# Substitutions in a minibinder against a nicotinate-nucleotide adenylyltransferase

The target is a probable nicotinate-nucleotide adenylyltransferase from unclassified Flavobacteriales: MKQIGLFFGTFNPFHVGHKIIANYFYHHSSLEEVWFVVSPESPFKKNKKILDKNHRLNIIRQEILDVKYLKATDIEFDIIQPSYTIDTMVKLSEKYNHNFSIIMGADNLTHIHKWKNYEELLNSYHFYIYPRPGFEFNYSYSNITYMKEAPIVQISASSIRSYIKQGIDASFLVPHKAWNYIDKMNFYKK

The starting design is a 66-residue minibinder: GYEELEDLLVNAVEFAVKNGISREELKKILRKIMYSYLDEHYLQFMNKEEAIDDFLEMYEDLKAEQ

The predicted pose of the binder on its target:
């Protein structure tokens, strides 16, 4: 079975921080591929600053086209929202004969006990945890791997969107092919 | 649920704009709201720091409208 790490996110837009973390996990674990799992929508209906899901997916796919161990999936696009991580894992396991692991930040792990079916998630899947400033890692479980040497990346999608809106050059914060696509399409300028 | 958490976050943003609360102070308030509200539905698919940044963006937009 192929070993796949899943990196969940909105990616509005995808940025260098996402690519750095995904690449680090590929090179410092037994993962054979890392898949970006693109969220189809925001749960916050009053905040409407999210780019269309197909564009967010396409931005990632343009960037990773030449990177054989990176993929982007729309598996959540046909799930009734809000989607839950356990339901996504079930759907992926039904569609593929792969061994899926979950990549997440230490900030999300702190509250894993509040997730739908969190006990099943923890018992069924391996977790790869990247460090987050201000969040300590205290777990000692065989199915949780803390990547404590992973780069701490403090880049935010909202800062990128703000720079683009203001006409400030955001190209240093977005991988080159993803940036060319965003710029060509004039995304986030409004 | 999400509606209740969103109402709290929006109210914090609107309060900050109305009362001249700085972006930095609002960020602390939003973090406190976000991390004290432990709703299972919300926590499974959202990066809380990115969500906080999204509400700070709303704050900047509302300030610009004044």
């Amino acid at each position: 079975m192929k070993q796949i790490g899943l990196f969940f996110g909105t990616f509005n837009p995808f940025h260098v921080g996402h690519k750095i973390i995904a690449n680090y996990f590929y090179h410092h674990s037994s993962l054979e591929e890392v898949w970006f799992v693109v969220s189809p929508e925001s749960p916050f209906k009053k905040n409407k600053k999210i780019l269309d899901k197909n564009h967010r997916l396409n931005i990632i796919r343009q960037e990773i086209l030449d990177v054989k161990y990176l993929k982007a999936t729309d598996i959540e696009f046909d799930i009734i929202q809000p989607s839950y991580t356990i339901d996504t894992m079930v759907k992926l396991s039904e569609k593929y004969n792969h061994n899926f692991s979950i990549i997440m930040g230490a900030d999300n792990l702190t509250h894993i006990h509040k997730w739908k079916n969190y006990e099943e998630l923890l018992n069924s899947y391996h977790f790869y945890i990247y460090p987050r400033p201000g969040f300590e890692f205290n777990y000692s479980y065989s199915n949780i791997t803390y990547m404590k040497e992973a780069p701490i990346v403090q880049i935010s999608a909202s800062s990128i969107r703000s720079y683009i809106k203001q006409g400030i050059d955001a190209s240093f914060l977005v991988p080159h092919k993803a940036w060319n696509y965003i710029d060509k399409m004039n995304f986030y300028k409004k | 649920g999400y509606e209740e958490l969103e109402d709290l976050l929006v109210n914090a943003v609107e309060f900050a704009v109305k009362n001249g609360i700085s972006r930095e102070e609002l960020k602390k308030i939003l973090r406190k709201i976000m991390y004290s509200y432990l709703d299972e539905h919300y926590l499974q698919f959202m990066n809380k720091e990115e969500a906080i940044d999204d509400f700070l963006e709303m704050y900047e937009d509302l300030k610009a409208e004044q």

The binder's first helix lies against a target loop running from Pro43 to Lys46. Its second helix meets target His111 and Lys114, and the following loop reaches target Tyr84 and Trp115. Acidic residues on its third helix face target Lys49, Arg161 and Lys165.

All structures and outcomes here are computed predictions, not laboratory measurements. Each round is compared with the parent sequence, meaning the best design so far.

## Round 1: E6D

E6D improves predicted binding and is carried forward. Like the glutamate it replaces in helix 1, Asp6 rests against target Phe44 and Lys46 and hydrogen-bonds to the backbone of Lys45 and Lys46. Binder Val10 now also reaches target Lys46, suggesting that the shorter acid lets the helix sit closer.

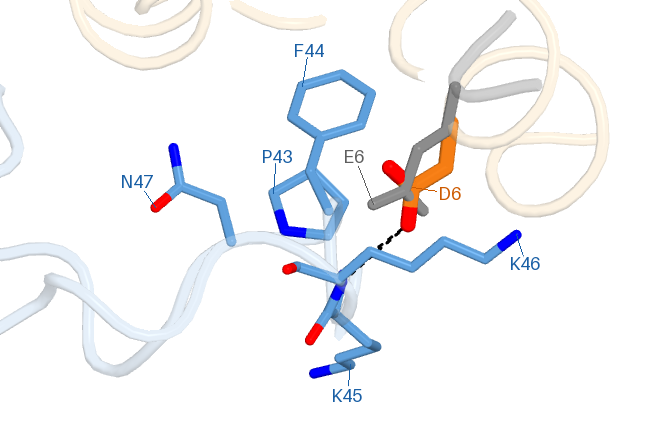
E6D, with the old side chain in gray, the new in orange, and target residues including Phe44, Lys45 and Lys46 in blue. These views use one predicted model apiece and draw its polar contacts as dashes; the text goes by what most predictions agree on, which may be fewer bonds.

## Round 2: F45D

With F45D, the design ranks lower. In the binder's loop, Phe45 lies against target Pro43 and Phe44, whereas Asp45 meets target Tyr84 and Trp115 and hydrogen-bonds to Thr85. The new polar bonds apparently do not repay the lost hydrophobic contact.

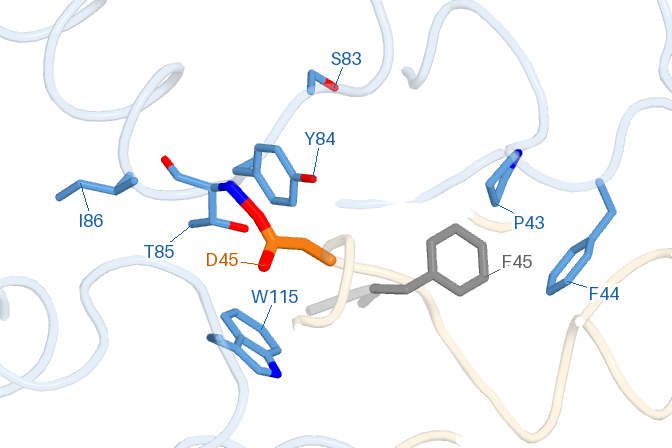
F45D among target Pro43, Phe44, Tyr84, Thr85 and Trp115.

## Round 3: Y35W and D61T

Together, Y35W and D61T reduce predicted binding. Tyr35 in helix 2 touches target His111 and Phe135, but the bulkier tryptophan only grazes His111. In helix 3, neutral Thr61 gives up the salt bridges to target Lys49 and Lys165. The binder shifts, and either substitution could be responsible.

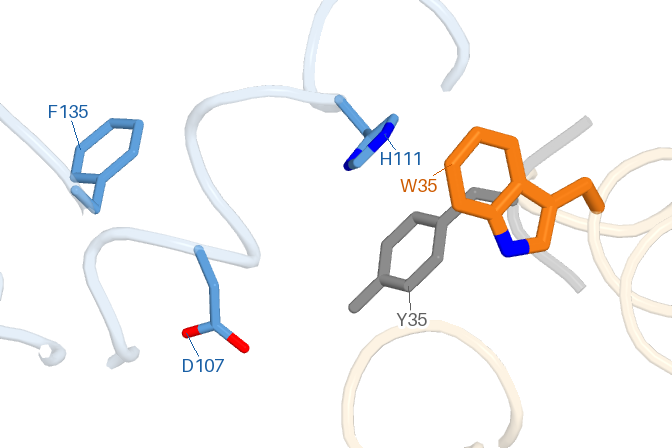
Y35W beside target Asp107, His111 and Phe135.

## Round 4: N47L and D61Q

The design with N47L and D61Q ranks far lower. The binder's loop residue Asn47 hydrogen-bonds to target Thr10 and Ser39; leucine's side chain cannot, and leans on target Thr10, Ser42 and Pro43 instead. Binder Gln61 loses the aspartate's salt bridges, and the pose changes. Both polar losses may contribute.

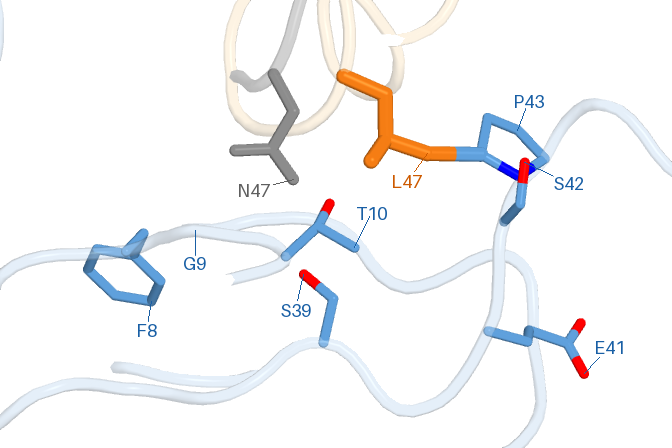
N47L near target Thr10, Ser39, Ser42 and Pro43.

## Round 5: D54N

Predicted binding is reduced by D54N. This helix 3 residue trades a salt bridge with target Arg161 for a hydrogen bond. Because the side chains are nearly the same shape, the negative charge is probably what matters.

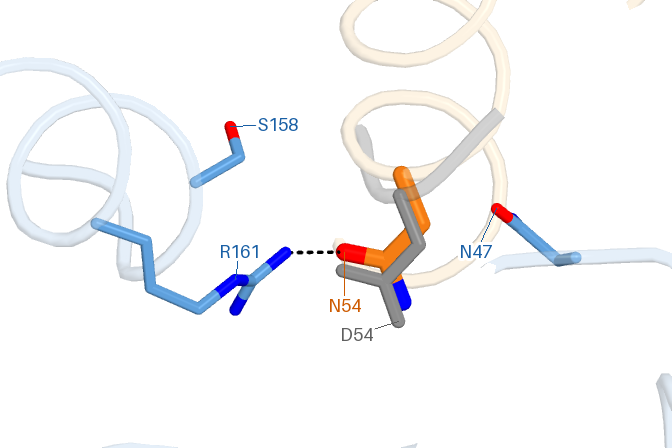
D54N with target Asn47, Ser158 and Arg161.

## Round 6: L5I, D39E and Q44R

Combining L5I, D39E and Q44R lowers the ranking. Binder position 5 loses target Phe44, and position 39 loses target His111 and Lys114. In the shifted pose, the binder's Arg44 leaves target Tyr84, forming a salt bridge with Glu76 and hydrogen bonds with Ser83. These gains seem insufficient to offset the losses along the helices.

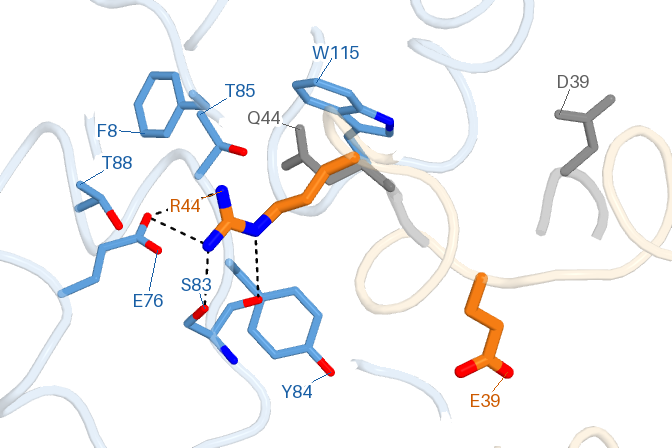
Q44R and D39E, with the old binder overlaid on the new pose and target residues including Glu76, Ser83 and Trp115.

## Round 7: L9F

L9F greatly reduces predicted binding. Either side chain touches target Phe44 from helix 1, but with phenylalanine the binder moves and its Phe45 loses target Pro43 and Phe44. The larger ring may crowd an already occupied patch.

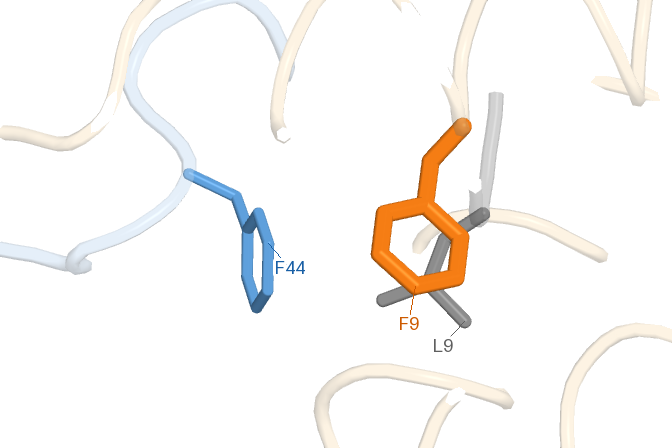
L9F next to target Phe44.

## Round 8: E49D

E49D ranks below the parent sequence. Glu49 in helix 3 sits near the like-charged target Asp107, while Asp49 forms a salt bridge with target Arg132. That looks favorable locally, but the binder repositions and loses contacts with target Lys114 and Pro43, which may cost more.

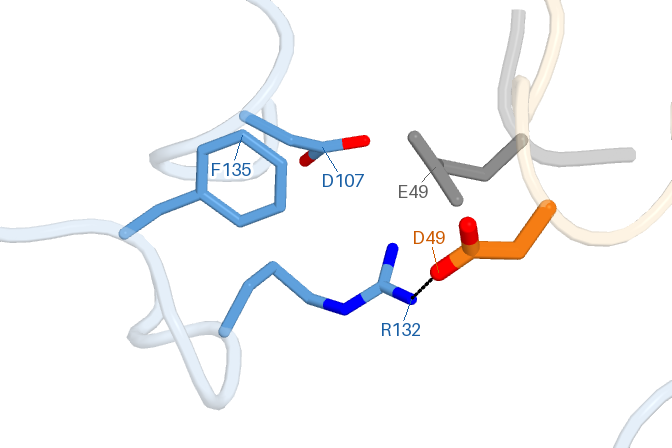
E49D with target Asp107, Arg132 and Phe135.

## Round 9: M34F, Q44E and K48P

With M34F, Q44E and K48P, the design ranks far higher and becomes the parent sequence. Phe34 in helix 2 keeps methionine's contact with target Phe44. The loop's Glu44 stays against target Tyr84 and Trp115 and adds hydrogen bonds to the side chain and backbone of Thr85, both suitable donors for a carboxylate.

Pro48 replaces lysine's hydrogen bond to target Asn108 with packing against Asp107 and Asn108; it begins helix 3, a place proline generally suits. Next door, binder Asn47 gains hydrogen bonds to target Phe8 and Asn108. No single substitution can take the credit.

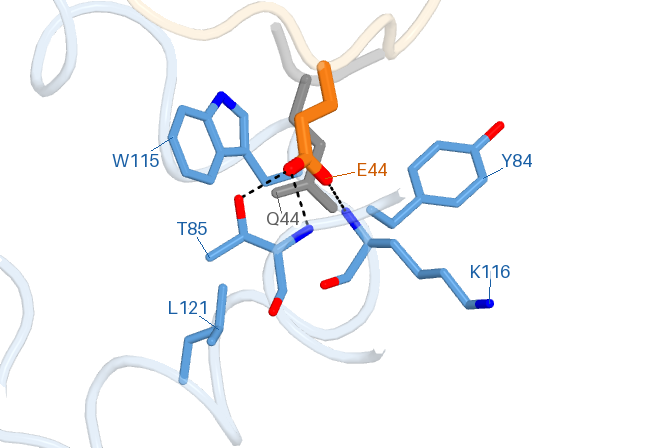
Q44E among target Tyr84, Thr85, Trp115 and Lys116.

## Round 10: D39E and D61Y

Predicted binding drops sharply with D39E and D61Y. Binder Asp39 touches target His111 and forms a salt bridge with Lys114, which the longer glutamate scarcely contacts. Binder Tyr61 lies against target Lys165 but cannot replace the salt bridges to it and Lys49. Both substitutions remove charge pairs, a plausible cause.

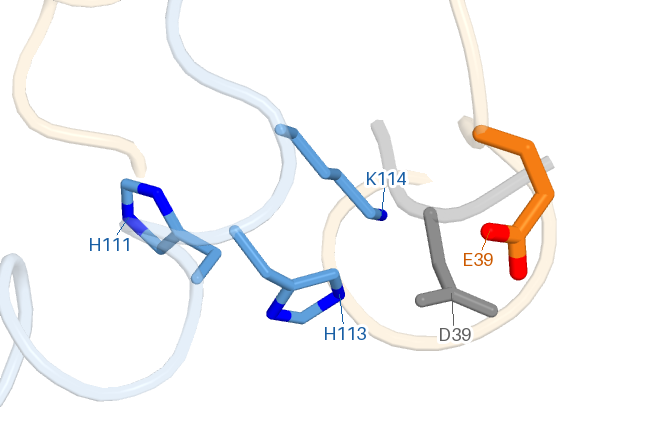
D39E near target His111, His113 and Lys114.

## Round 11: F45S and D53I

The pair F45S and D53I ranks far lower. Small, polar Ser45 abandons target Pro43 and Phe44, echoing round 2. Ile53 in helix 3 settles against target Ser156 and Ser158, which aspartate only brushed, but its own effect cannot be separated.

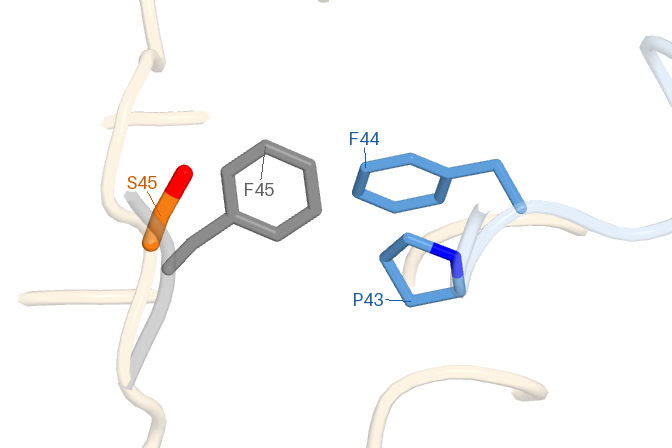
F45S with target Pro43 and Phe44.

## Round 12: Y42K and F45I

Y42K and F45I improve predicted binding, and both join the parent sequence. Ile45 keeps a hydrophobic contact with target Phe44 while releasing Pro43, and Lys42 largely gives up tyrosine's contact with target Lys114. Elsewhere, binder Asp39 loses its salt bridge but hydrogen-bonds to target His111, and the backbone of binder Asp54 bonds to target Asn47. These mixed changes do not clearly explain the gain.

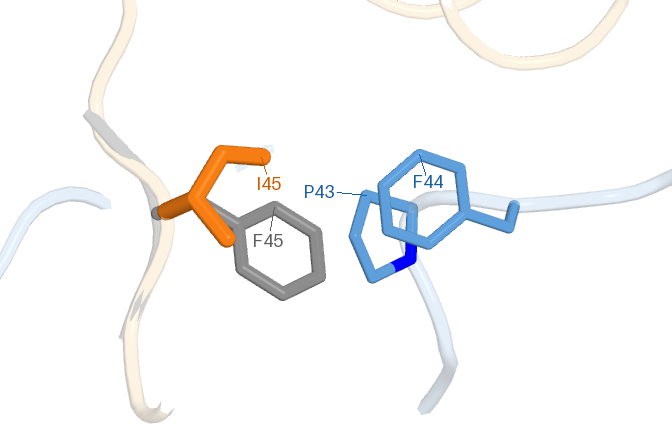
F45I beside target Pro43 and Phe44.

## Round 13: L9E, M46Q and P48D

L9E, M46Q and P48D together rank far lower. Binder Met46 nestles among target Phe8, Met104 and Trp115; glutamine retains only Phe8 of these, although it adds hydrogen bonds. Asp48 replaces proline's packing with a negative charge near target Asp107, and binder Glu9 loses leucine's faint contact with target Phe44. Lost hydrophobic packing and charge repulsion are both likely costs.

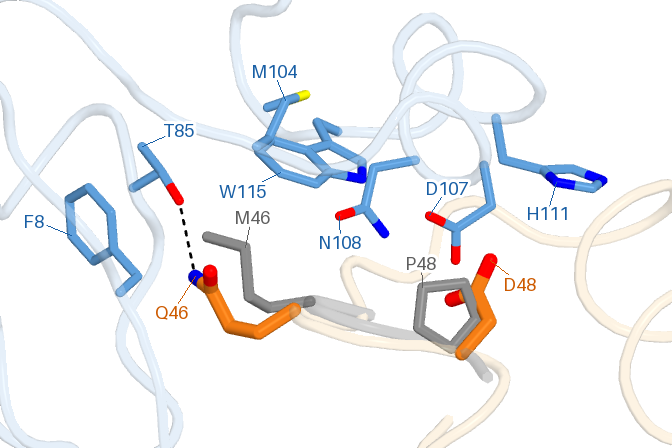
M46Q and P48D among target Phe8, Met104, Asp107, Asn108 and Trp115.

## Round 14: D6E, K42G and D61E

Predicted binding is reduced with D6E, K42G and D61E. Each position keeps its contacts, so these offer little explanation, though elsewhere the binder loses packing with target Met104 and a hydrogen bond to target Asn47. The result agrees with round 1, but glycine's flexibility or the longer Glu61 could also contribute.

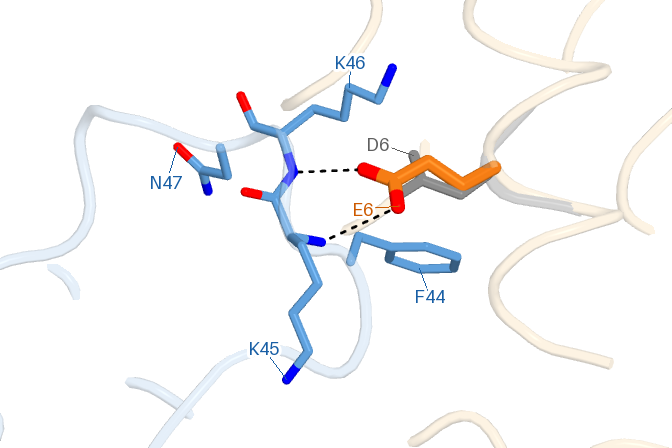
D6E against target Phe44, Lys45, Lys46 and Asn47.

## Round 15: L38F and E49H

L38F with E49H strongly reduces predicted binding. Phe38 in helix 2 stays on target His111 and adds a backbone hydrogen bond to Lys114. Binder His49 hydrogen-bonds to target Asp107 and Arg132 but leaves Phe135. Binder Tyr35, Asp39 and Glu44 all lose interactions, so the new rings may unsettle the surrounding interface.

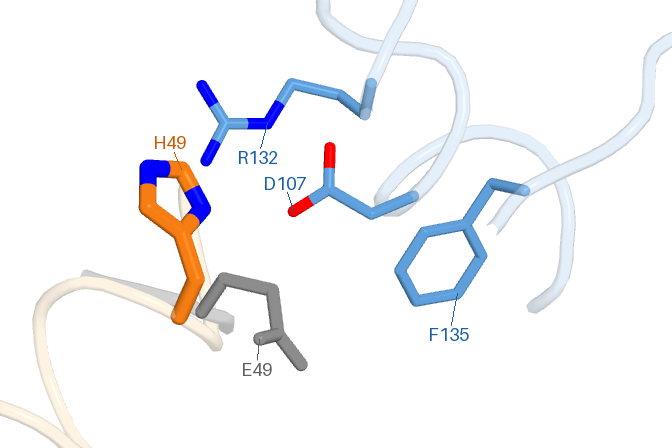
E49H near target Asp107, Arg132 and Phe135.

## Round 16: E49N

On its own, E49N ranks lower. Binder Glu49 now lies along target Asp107 and Phe135, with a backbone hydrogen bond to Asp107, while asparagine hardly reaches either. Since aspartate also ranks lower, glutamate's length appears useful.

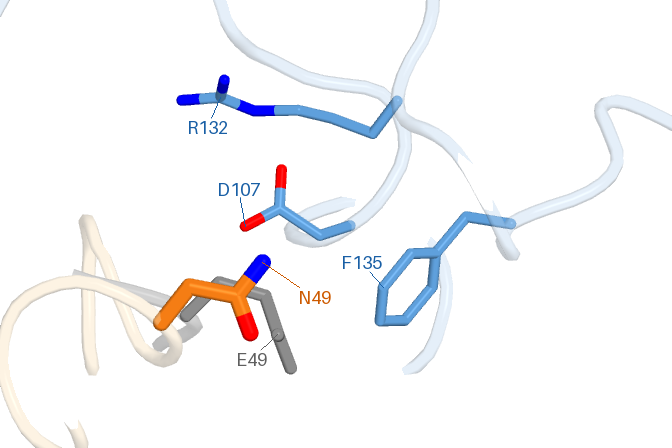
E49N beside target Asp107, Arg132 and Phe135.

## Round 17: I45V

I45V leaves predicted binding essentially unchanged, and the parent sequence keeps isoleucine. Both branched side chains contact target Phe44, suggesting that a smaller hydrophobic group suffices.

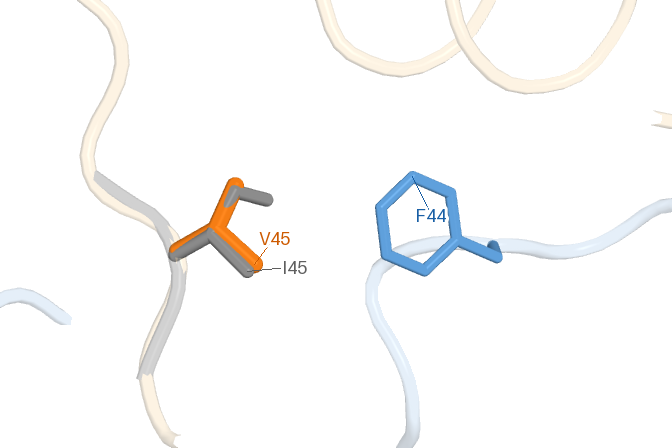
I45V next to target Phe44.

## The resulting design

The best design comes from round 12: GYEELDDLLVNAVEFAVKNGISREELKKILRKIFYSYLDEHKLEIMNPEEAIDDFLEMYEDLKAEQ

It carries E6D, M34F, Y42K, Q44E, F45I and K48P, ranks far higher than the start, and has a confidently predicted interface.

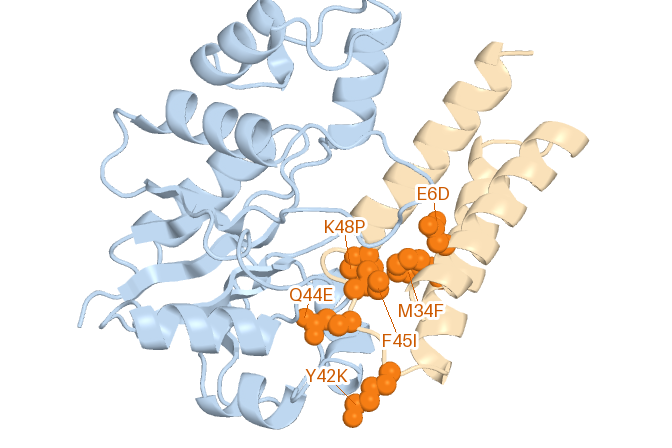
The final complex, with the target pale blue, the binder pale orange, and side chains changed from the start as orange spheres.

## What the target wants from a binder

The predictions favor a hydrophobic cluster around target Phe44, supplied by binder Leu5, Phe34, Ala51, Phe55 and isoleucine or valine at position 45. Beside it, the short Asp6 bonds to the target loop's backbone.

In the favored binder loop, Glu44 hydrogen-bonds to target Thr85, Met46 fills the patch at target Phe8, Met104 and Trp115, and Asn47 bonds to target Phe8 and Asn108. On helix 2, Tyr35, Leu38 and Asp39 gather around target His111. Helix 3 begins with Pro48 and Glu49 against target Asp107, then offers acids: Asp54 and Glu57 for target Arg161, and Asp61 for target Lys49 and Lys165.

Single substitutions argue against phenylalanine at binder position 9, aspartate at 45, shorter side chains at 49 and a neutral amide at 54. Less certainly, combined substitutions caution against enlarging positions 35, 38 or 39, making 46 polar, 47 hydrophobic or 48 acidic, and replacing Asp61. An added hydrogen bond or salt bridge often fails to improve predicted binding when established contacts are lost along the way.